Nanobody mutations against a DUF4760 domain-containing protein

Target, a DUF4760 domain-containing protein from Gammaproteobacteria: MEDALIGLAGLLIGILLNEYYRRSSRIEKYSSQVFEKRLEVYEGLMSEVKQAADIISDLVENPNIDVDKKKEIAFHAGLAVATYTDRHQFYLNEEISVHCTMVFIRTPDIFEETTNEQELKLFRMSTKETYEMIRSEAGIVELDSLFRSITKSSPGGELIEYYRKAKKAHARKA

Starting nanobody (VHH), numbered sequentially along the chain: QVQLVESGGGLVQPGRSLRLSCAASGYGFSTSVVAWYRQAPGKQRELVASITSRGSTDYADSVKGRFTISRDNGKNTVYLQMNSLKPEDTAVYYCNVYYPNYWGQGTQVTVSS

Predicted complex (target, then binder):
Amino acid sequence: MEDALIGLAGLLIGILLNEYYRRSSRIEKYSSQVFEKRLEVYEGLMSEVKQAADIISDLVENPNIDVDKKKEIAFHAGLAVATYTDRHQFYLNEEISVHCTMVFIRTPDIFEETTNEQELKLFRMSTKETYEMIRSEAGIVELDSLFRSITKSSPGGELIEYYRKAKKAHARKA
Amino acid sequence: QVQLVESGGGLVQPGRSLRLSCAASGYGFSTSVVAWYRQAPGKQRELVASITSRGSTDYADSVKGRFTISRDNGKNTVYLQMNSLKPEDTAVYYCNVYYPNYWGQGTQVTVSS
């Protein structure tokens, strides 16, 4: 049991150190305040995209709104996402900002005399992928913030030196 | 801005195979869903297969198991491998990039017994 726990801890430390090294040049460009704001902004982006997608789903389910009004509401749902990404563009990865905005570009086309099921399918595929992209980027930002907090409380610390030594030992084996 | 060039269509016998290509240039190809549609004479255009930027795929029931969509983002190209072709697969096949919603001009596939 003790050997298994030590082995697991070593593996986890190695994984964290390797990830930190791969990101070190990016992390050094940002203050801790910028990292915290970026995380907040990505969480808000997820909320904005999800809210817009929920509006689209509600329109699909609602027989009491005429087609022209559905198209108008769908357009404004996408515009809300675009407005959010524009307002926070400093904090957002550009590729993700464009993707989140453009996913909604065709949503009015879902609404015809009957629901265009093919358009709805493509929209849902695109939004599912969008959630995964935002989660992935938010996870990267959260990890970078954690590493910066650790390195600040132990400047030049044992963790960085342990990683450098471990990486050097690994390279000699390769 | 975005240009799509489909290729690989032709006349084939039932049971044979064809591979369609959709080569794209421009913004957004590597981050957008790409779909193949087809339109038979006198019928509405139908979605055949789609693929996300990360490789997730979906197929119409009529082609599932026979058609395979794939993408090579390094070449900005999406492929449709069509096996076990049937006369009812006869149509003009169109490539579509979801955003910025561009369509190719189509490639004719004719399966004639």
């Amino acid at each position: 049991m003790e050997d298994a726990l030590i082995g697991l801890a070593g593996l986890l430390i190695g994984i964290l150190l390797n990830e930190y090294y791969r990101r070190s040049s990016r992390i050094e460009k940002y203050s801790s305040q910028v990292f915290e704001k970026r995380l907040e902004v990505y969480e808000g982006l997820m909320s904005e995209v999800k809210q817009a997608a929920d509006i689209i789903s509600d329109l699909v389910e609602n027989p009491n709104i005429d087609v022209d009004k559905k198209k108008e509401i769908a357009f404004h749902a996408g515009l809300a996402v675009a407005t959010y990404t524009d307002r926070h563009q400093f904090y957002l990865n550009e590729e993700i900002s464009v993707h989140c905005t453009m996913v909604f570009i065709r949503t009015p086309d879902i609404f015809e005399e009957t629901t265009n099921e093919q358009e709805l399918k493509l929209f849902r595929m695109s939004t599912k992928e969008t959630y995964e992209m935002i989660r992935s980027e938010a996870g990267i930002v959260e990890l970078d913030s954690l590493f910066r907090s650790i390195t600040k409380s132990s400047p030049g610390g044992e963790l960085i030196e342990y990683y450098r030594k471990a990486k050097k030992a690994h390279a000699r084996k390769a | 801005q975005v240009q799509l060039v489909e290729s690989g269509g032709g006349l084939v016998q039932p049971g044979r195979s064809l591979r369609l290509s959709c080569a794209a240039s421009g913004y957004g190809f590597s981050t957008s869903v790409v779909a193949w549609y087809r339109q038979a004479p006198g019928k509405q255009r139908e979605l055949v297969a789609s693929i996300t930027s990360r490789g997730s795929t979906d197929y119409a029931d009529s082609v599932k198991g026979r058609f395979t969509i794939s993408r090579d983002n390094g070449k900005n190209t999406v492929y449709l491998q069509m096996n076990s072709l049937k006369p009812e697969d006869t149509a003009v096949y169109y490539c579509n990039v979801y955003y910025p919603n561009y369509w190719g001009q189509g490639t004719q596939v004719t399966v004639s017994s």

The site is a helical surface of the target. One stretch runs from Glu95 to Arg106 and includes His99, Met102 and Val103. Another runs from Gln118 to Met133, with hydrophobic Leu122, Phe123 and Met125 among polar residues such as Glu119, Ser126 and Glu129. The starting nanobody meets it with all three CDR loops and some framework.

All structures here are computed, and every gain, loss or lack of change in binding is a calculated verdict, not a measurement. Each candidate mutates the template, the best nanobody so far, and is compared with it.

Mutating Tyr99 to Val in CDR3 is predicted to improve binding. The tyrosine hydrogen-bonds to the target's His99 and lies against both it and Met102. Valine gives up the bond but keeps both contacts and adds target Val103, suggesting that a compact, branched side chain fits this patch better. Elsewhere, the binder's Tyr37 gains a hydrogen bond to target Arg106, while its Thr31 trades target Glu95 and His99 for Met133. This candidate becomes the template.

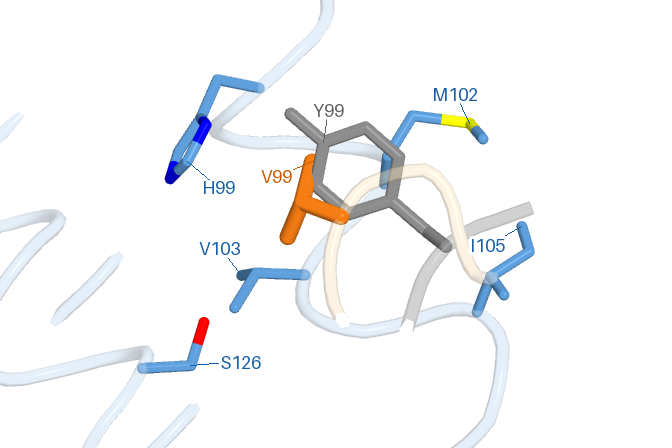
Tyr99 to Val near the target's His99, Met102 and Val103, with the old side chain gray, the new one orange and target residues blue. The close-ups each come from a single predicted structure, whose polar contacts are dashed; a bond that most other predictions lack is treated as absent in the text.

Asn101 to Arg, also in CDR3, is strongly disfavored by the calculation. Asparagine hydrogen-bonds to the target's Arg106. Arginine forms a salt bridge with target Glu119 but brings its positive charge close to Arg106, which also loses its hydrogen bonds to the binder's Tyr37 and Asn96. The new ion pair apparently cannot make up for that disruption.

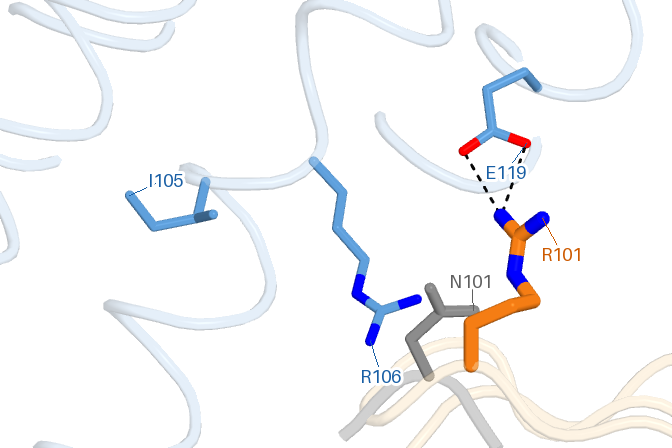
Asn101 to Arg near the target's Arg106 and Glu119.

Changing Asn101 to Tyr is predicted to be highly damaging. No reliable pose emerges, so there are no new contacts to inspect. Since tyrosine is uncharged, repulsion cannot explain both substitutions; the position may need a small hydrogen-bonding partner for the target's Arg106.

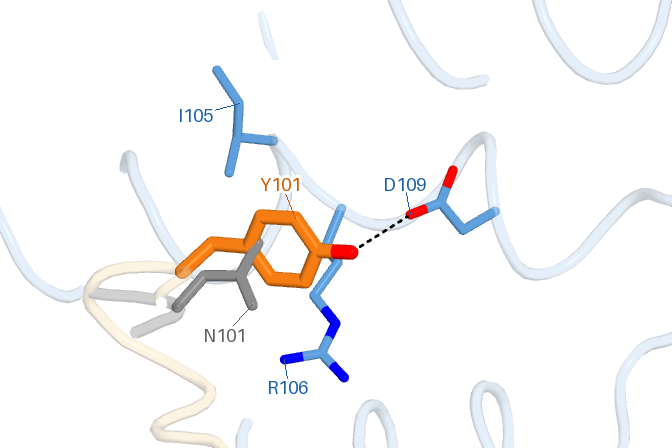
Asn101 to Tyr near the target's Ile105, Arg106 and Asp109.

In CDR2, Arg54 to Ser is predicted to be neutral. The template's arginine makes a salt bridge with the target's Glu129, which serine hardly reaches. The backbone of binder Val33 picks up a hydrogen bond to that glutamate, perhaps compensating. The template keeps Arg54.

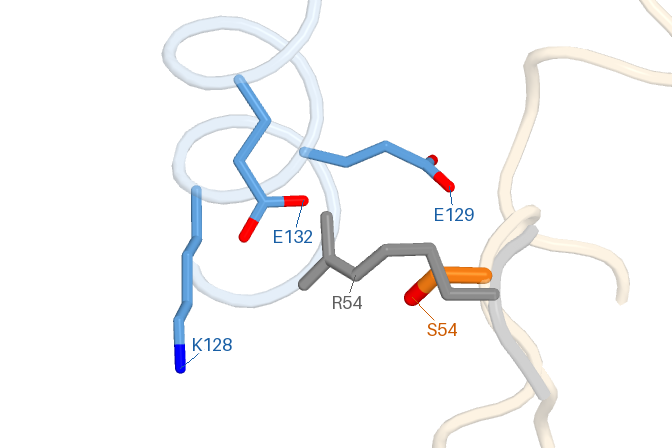
Arg54 to Ser near the target's Lys128, Glu129 and Glu132.

Pro100 to Gly in CDR3 is predicted to boost binding. Proline only grazes the target's Met102, whereas glycine makes a backbone-to-backbone hydrogen bond with it. Glycine has the amide hydrogen that proline lacks and far more flexibility, either of which could help the loop settle against the helix. The binder's Thr31 also gains a hydrogen bond to target His99, although some contacts with target Gln118, Lys121 and Leu122 drop away. The template now carries Val99 and Gly100.

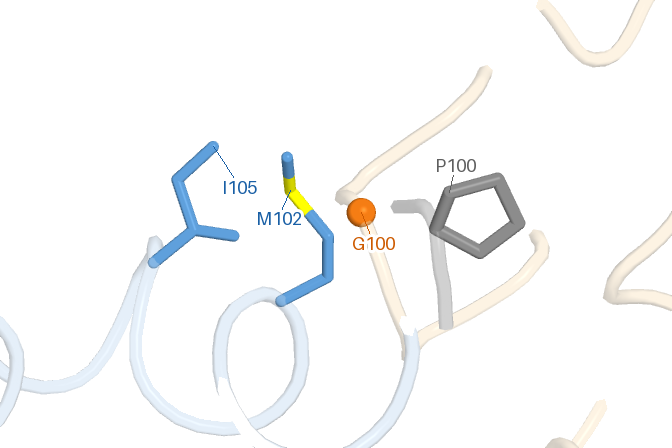
Pro100 to Gly near the target's Met102 and Ile105.

Replacing CDR3's Tyr98 with His is predicted to diminish binding sharply. Tyrosine nestles among the target's Val103, Arg106, Leu122, Phe123 and Ser126, spanning both stretches of the site. The smaller histidine hydrogen-bonds to Ser126 but no longer reaches Val103, and the bond between binder Thr31 and target His99 disappears. In this template, the larger ring seems to fill the space better.

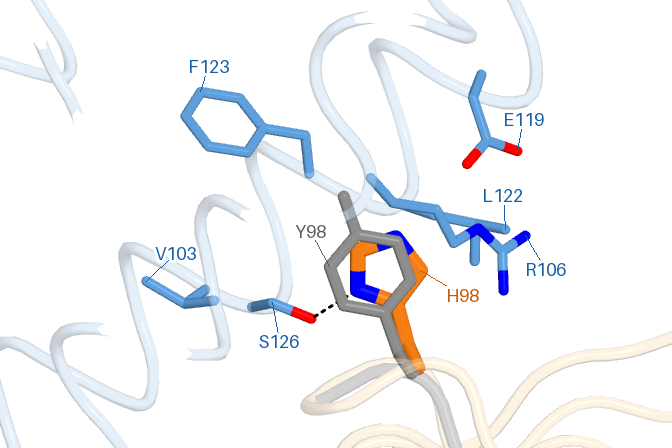
Tyr98 to His among the target's Val103, Arg106, Leu122, Phe123 and Ser126.

The calculation also heavily disfavors Tyr98 to Arg, which yields no dependable model of the complex. Plausibly, a flexible cation is a poor substitute for a ring between the target's hydrophobic side chains and its positively charged Arg106.

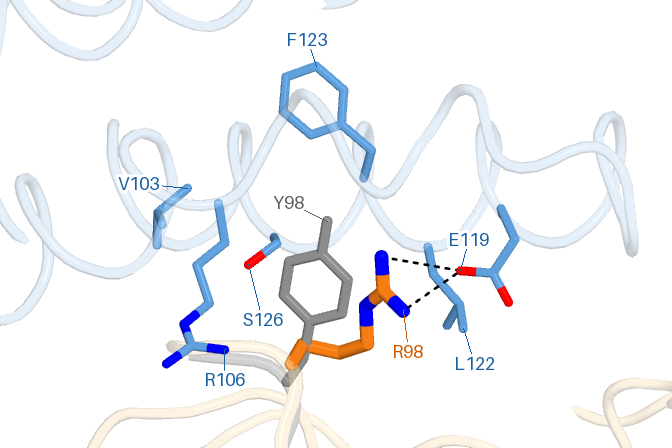
Tyr98 to Arg near the target's Arg106, Leu122 and Phe123.

Returning Val99 to Tyr is predicted to be very deleterious. Tyrosine touches the same three target residues as valine and restores the hydrogen bond to target His99. However, binder Gly100 loses its backbone bond to target Met102, and the bonds from binder Thr31 and Tyr37 vanish too. Despite a few gains elsewhere, the bulky ring appears to unseat its neighbors.

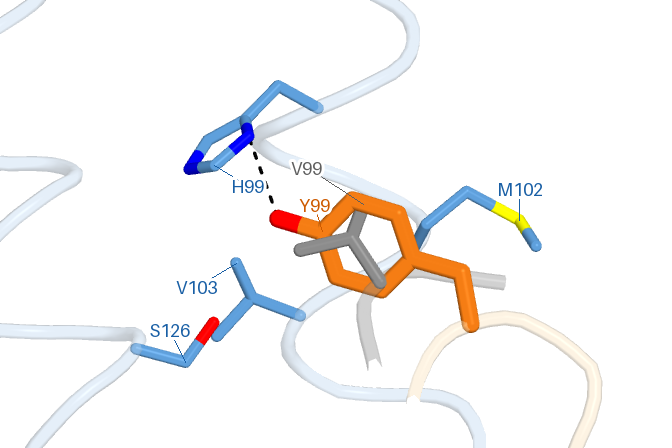
Val99 to Tyr near the target's His99, Met102 and Val103.

Ser53 to Asp in CDR2 is predicted to impair binding. Serine hydrogen-bonds to the target's Glu129 through both backbone and side chain. Aspartate loses both bonds and sets one negative charge beside another, the likely source of the penalty.

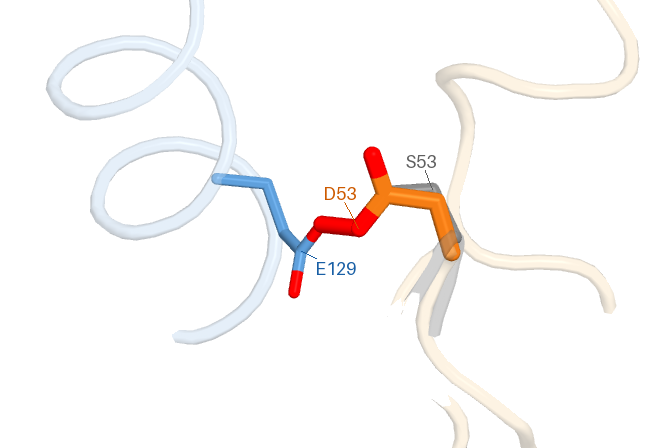
Ser53 to Asp beside the target's Glu129.

A candidate combining Thr52 to Ser in CDR2 with Val99 to Phe is disfavored by the calculation. Binder position 52 shifts its contact from target Glu129 to Met125, while phenylalanine touches the same residues as valine. The hydrogen bonds from binder Thr31 and Tyr37 are lost, as with tyrosine at 99. That resemblance points to the ring, but neither mutation is isolated here.

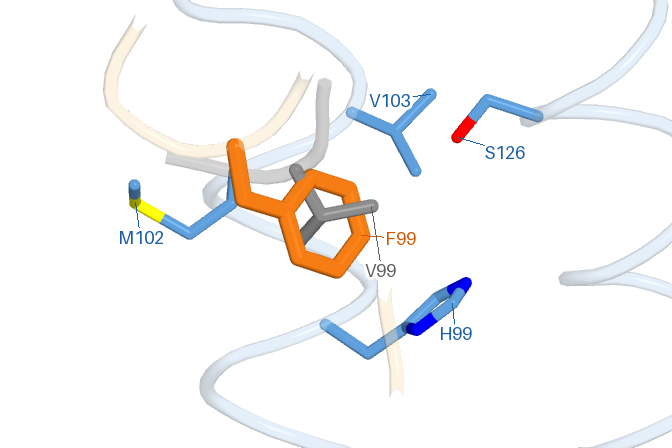
Val99 to Phe near the target's His99, Met102 and Val103.

Together, Thr31 to His in CDR1 and Val99 to Thr are predicted to be beneficial. Histidine keeps the contact with target Met133 but drops the hydrogen bond to target His99. Threonine, similar in shape to valine, still sits against the target's His99, Met102 and Val103. The contacts do not explain the gain, and neither mutation can be credited alone. Both enter the template.

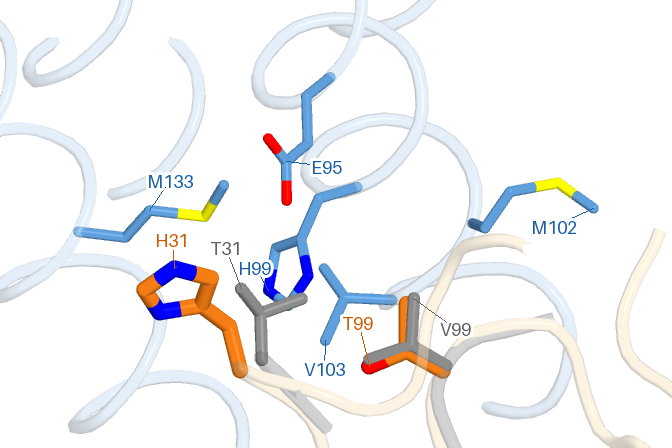
Thr31 to His and Val99 to Thr near the target's His99, Met102, Val103 and Met133.

Ser32 to Arg in CDR1 is predicted to impair binding severely. Serine only brushes the target's His99, and the arginine variant has no trustworthy pose. There may be too little room here for a long, charged side chain.

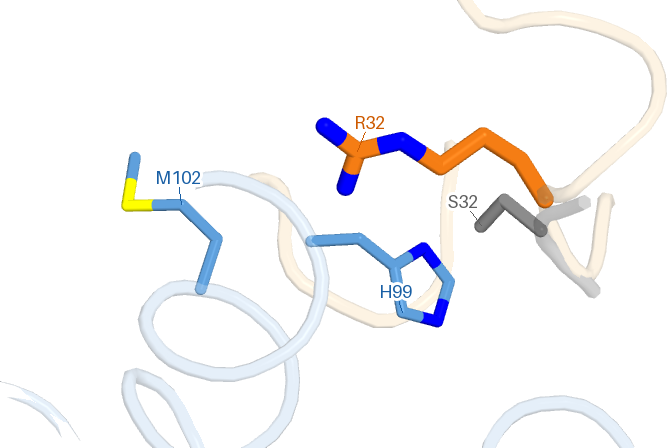
Ser32 to Arg, laid onto the template's pose, near the target's His99 and Met102.

For Thr99 to Tyr, the prediction is a large drop in binding. Tyrosine keeps the target's His99 and Met102 but loses Val103. Binder Gly100 again forfeits its backbone bond, and binder His31 leaves target Met133. New contacts form elsewhere, but the result reinforces the inference that a large ring at 99 displaces the loop.

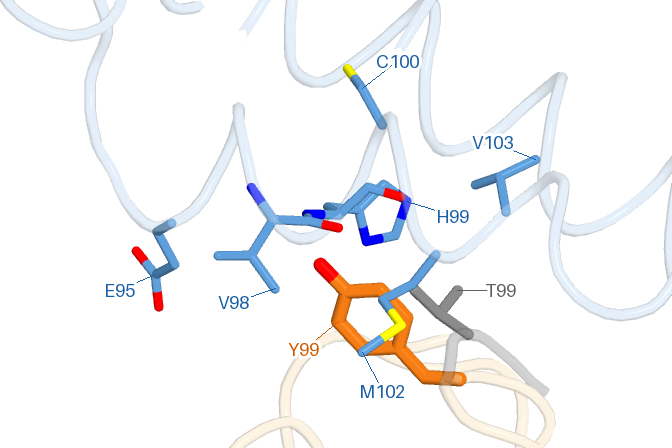
Thr99 to Tyr near the target's His99, Met102 and Val103.

Tyr98 to His, made in the template with His31 and Thr99, is predicted to be tolerated, with essentially no change. Histidine again loses target Val103, but now hydrogen-bonds to target Glu119 as well as Ser126. That extra bond may offset the smaller ring, and this template has no Thr31 bond to lose. A mutation's effect can thus depend on the surrounding sequence. Tyr98 stays.

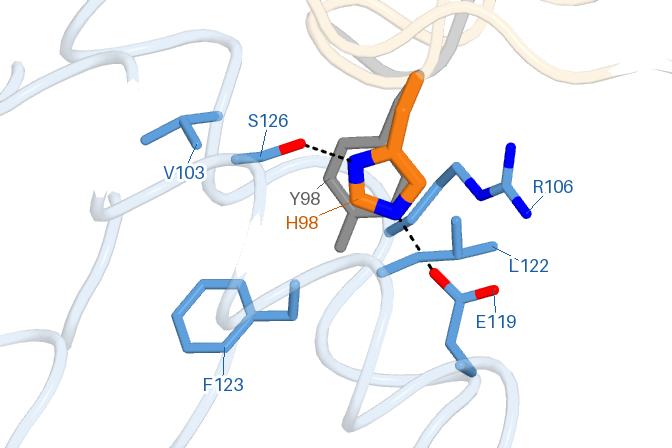
Tyr98 to His near the target's Val103, Glu119 and Ser126.

Pairing Ser32 to Arg with Tyr98 to His is predicted to be highly deleterious, and no credible pose is found. On this template His98 alone is neutral while Arg32 alone loses the pose, so the arginine is the probable cause.

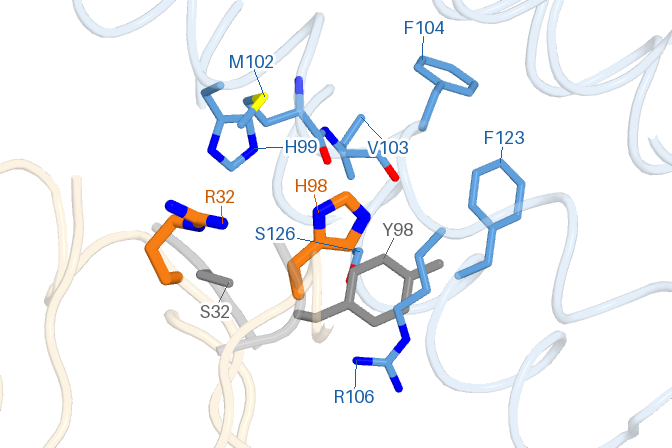
Ser32 to Arg and Tyr98 to His, laid onto the template's pose, near the target's His99, Arg106 and Phe123.

Ser32 to Arg combined with Thr52 to Ser is predicted to diminish binding greatly. The complex again cannot be modelled with confidence. Shortening the binder side chain that rests on target Glu129 does not rescue Arg32, and its own effect remains unknown.

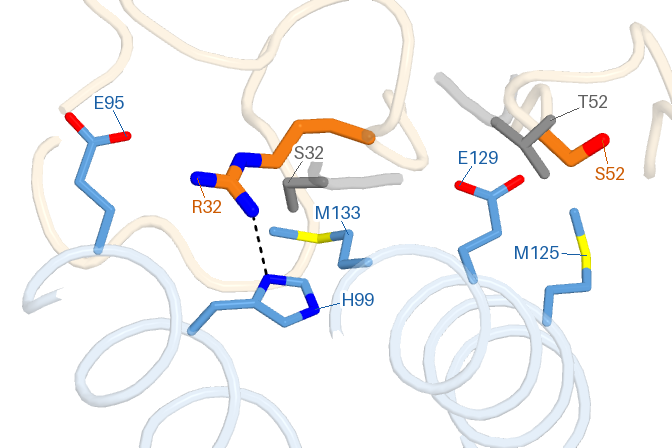
Ser32 to Arg and Thr52 to Ser near the target's His99, Met125 and Glu129.

The best design carries Thr31 to His, Tyr99 to Thr and Pro100 to Gly. It is predicted to bind far better than the starting nanobody, with a confidently modelled interface.

Final nanobody: QVQLVESGGGLVQPGRSLRLSCAASGYGFSHSVVAWYRQAPGKQRELVASITSRGSTDYADSVKGRFTISRDNGKNTVYLQMNSLKPEDTAVYYCNVYTGNYWGQGTQVTVSS

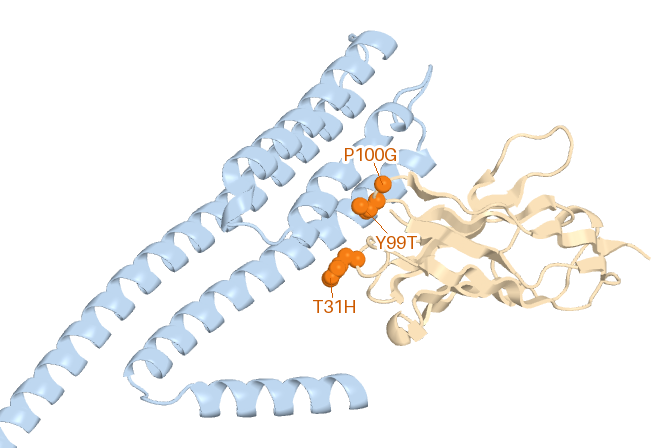
The final complex, with the target pale blue, the nanobody pale orange and side chains that differ from the start as orange spheres.

Against this target, the predictions favor an interface centered on CDR3. Binder position 98 needs a ring against the target's Arg106, Leu122 and Phe123, with tyrosine more dependable than histidine. Position 99 suits compact valine or threonine against target His99, Met102 and Val103, and glycine at 100 permits a backbone bond to Met102. The binder's Asn101, Asn96 and Tyr37 offer uncharged hydrogen-bonding partners to target Arg106, and its Ser53 does the same for target Glu129, where the salt bridge from binder Arg54 appears dispensable. The predictions argue against large aromatics at binder position 99, arginine or tyrosine at 101, arginine at 32 or 98, and a negative charge at 53.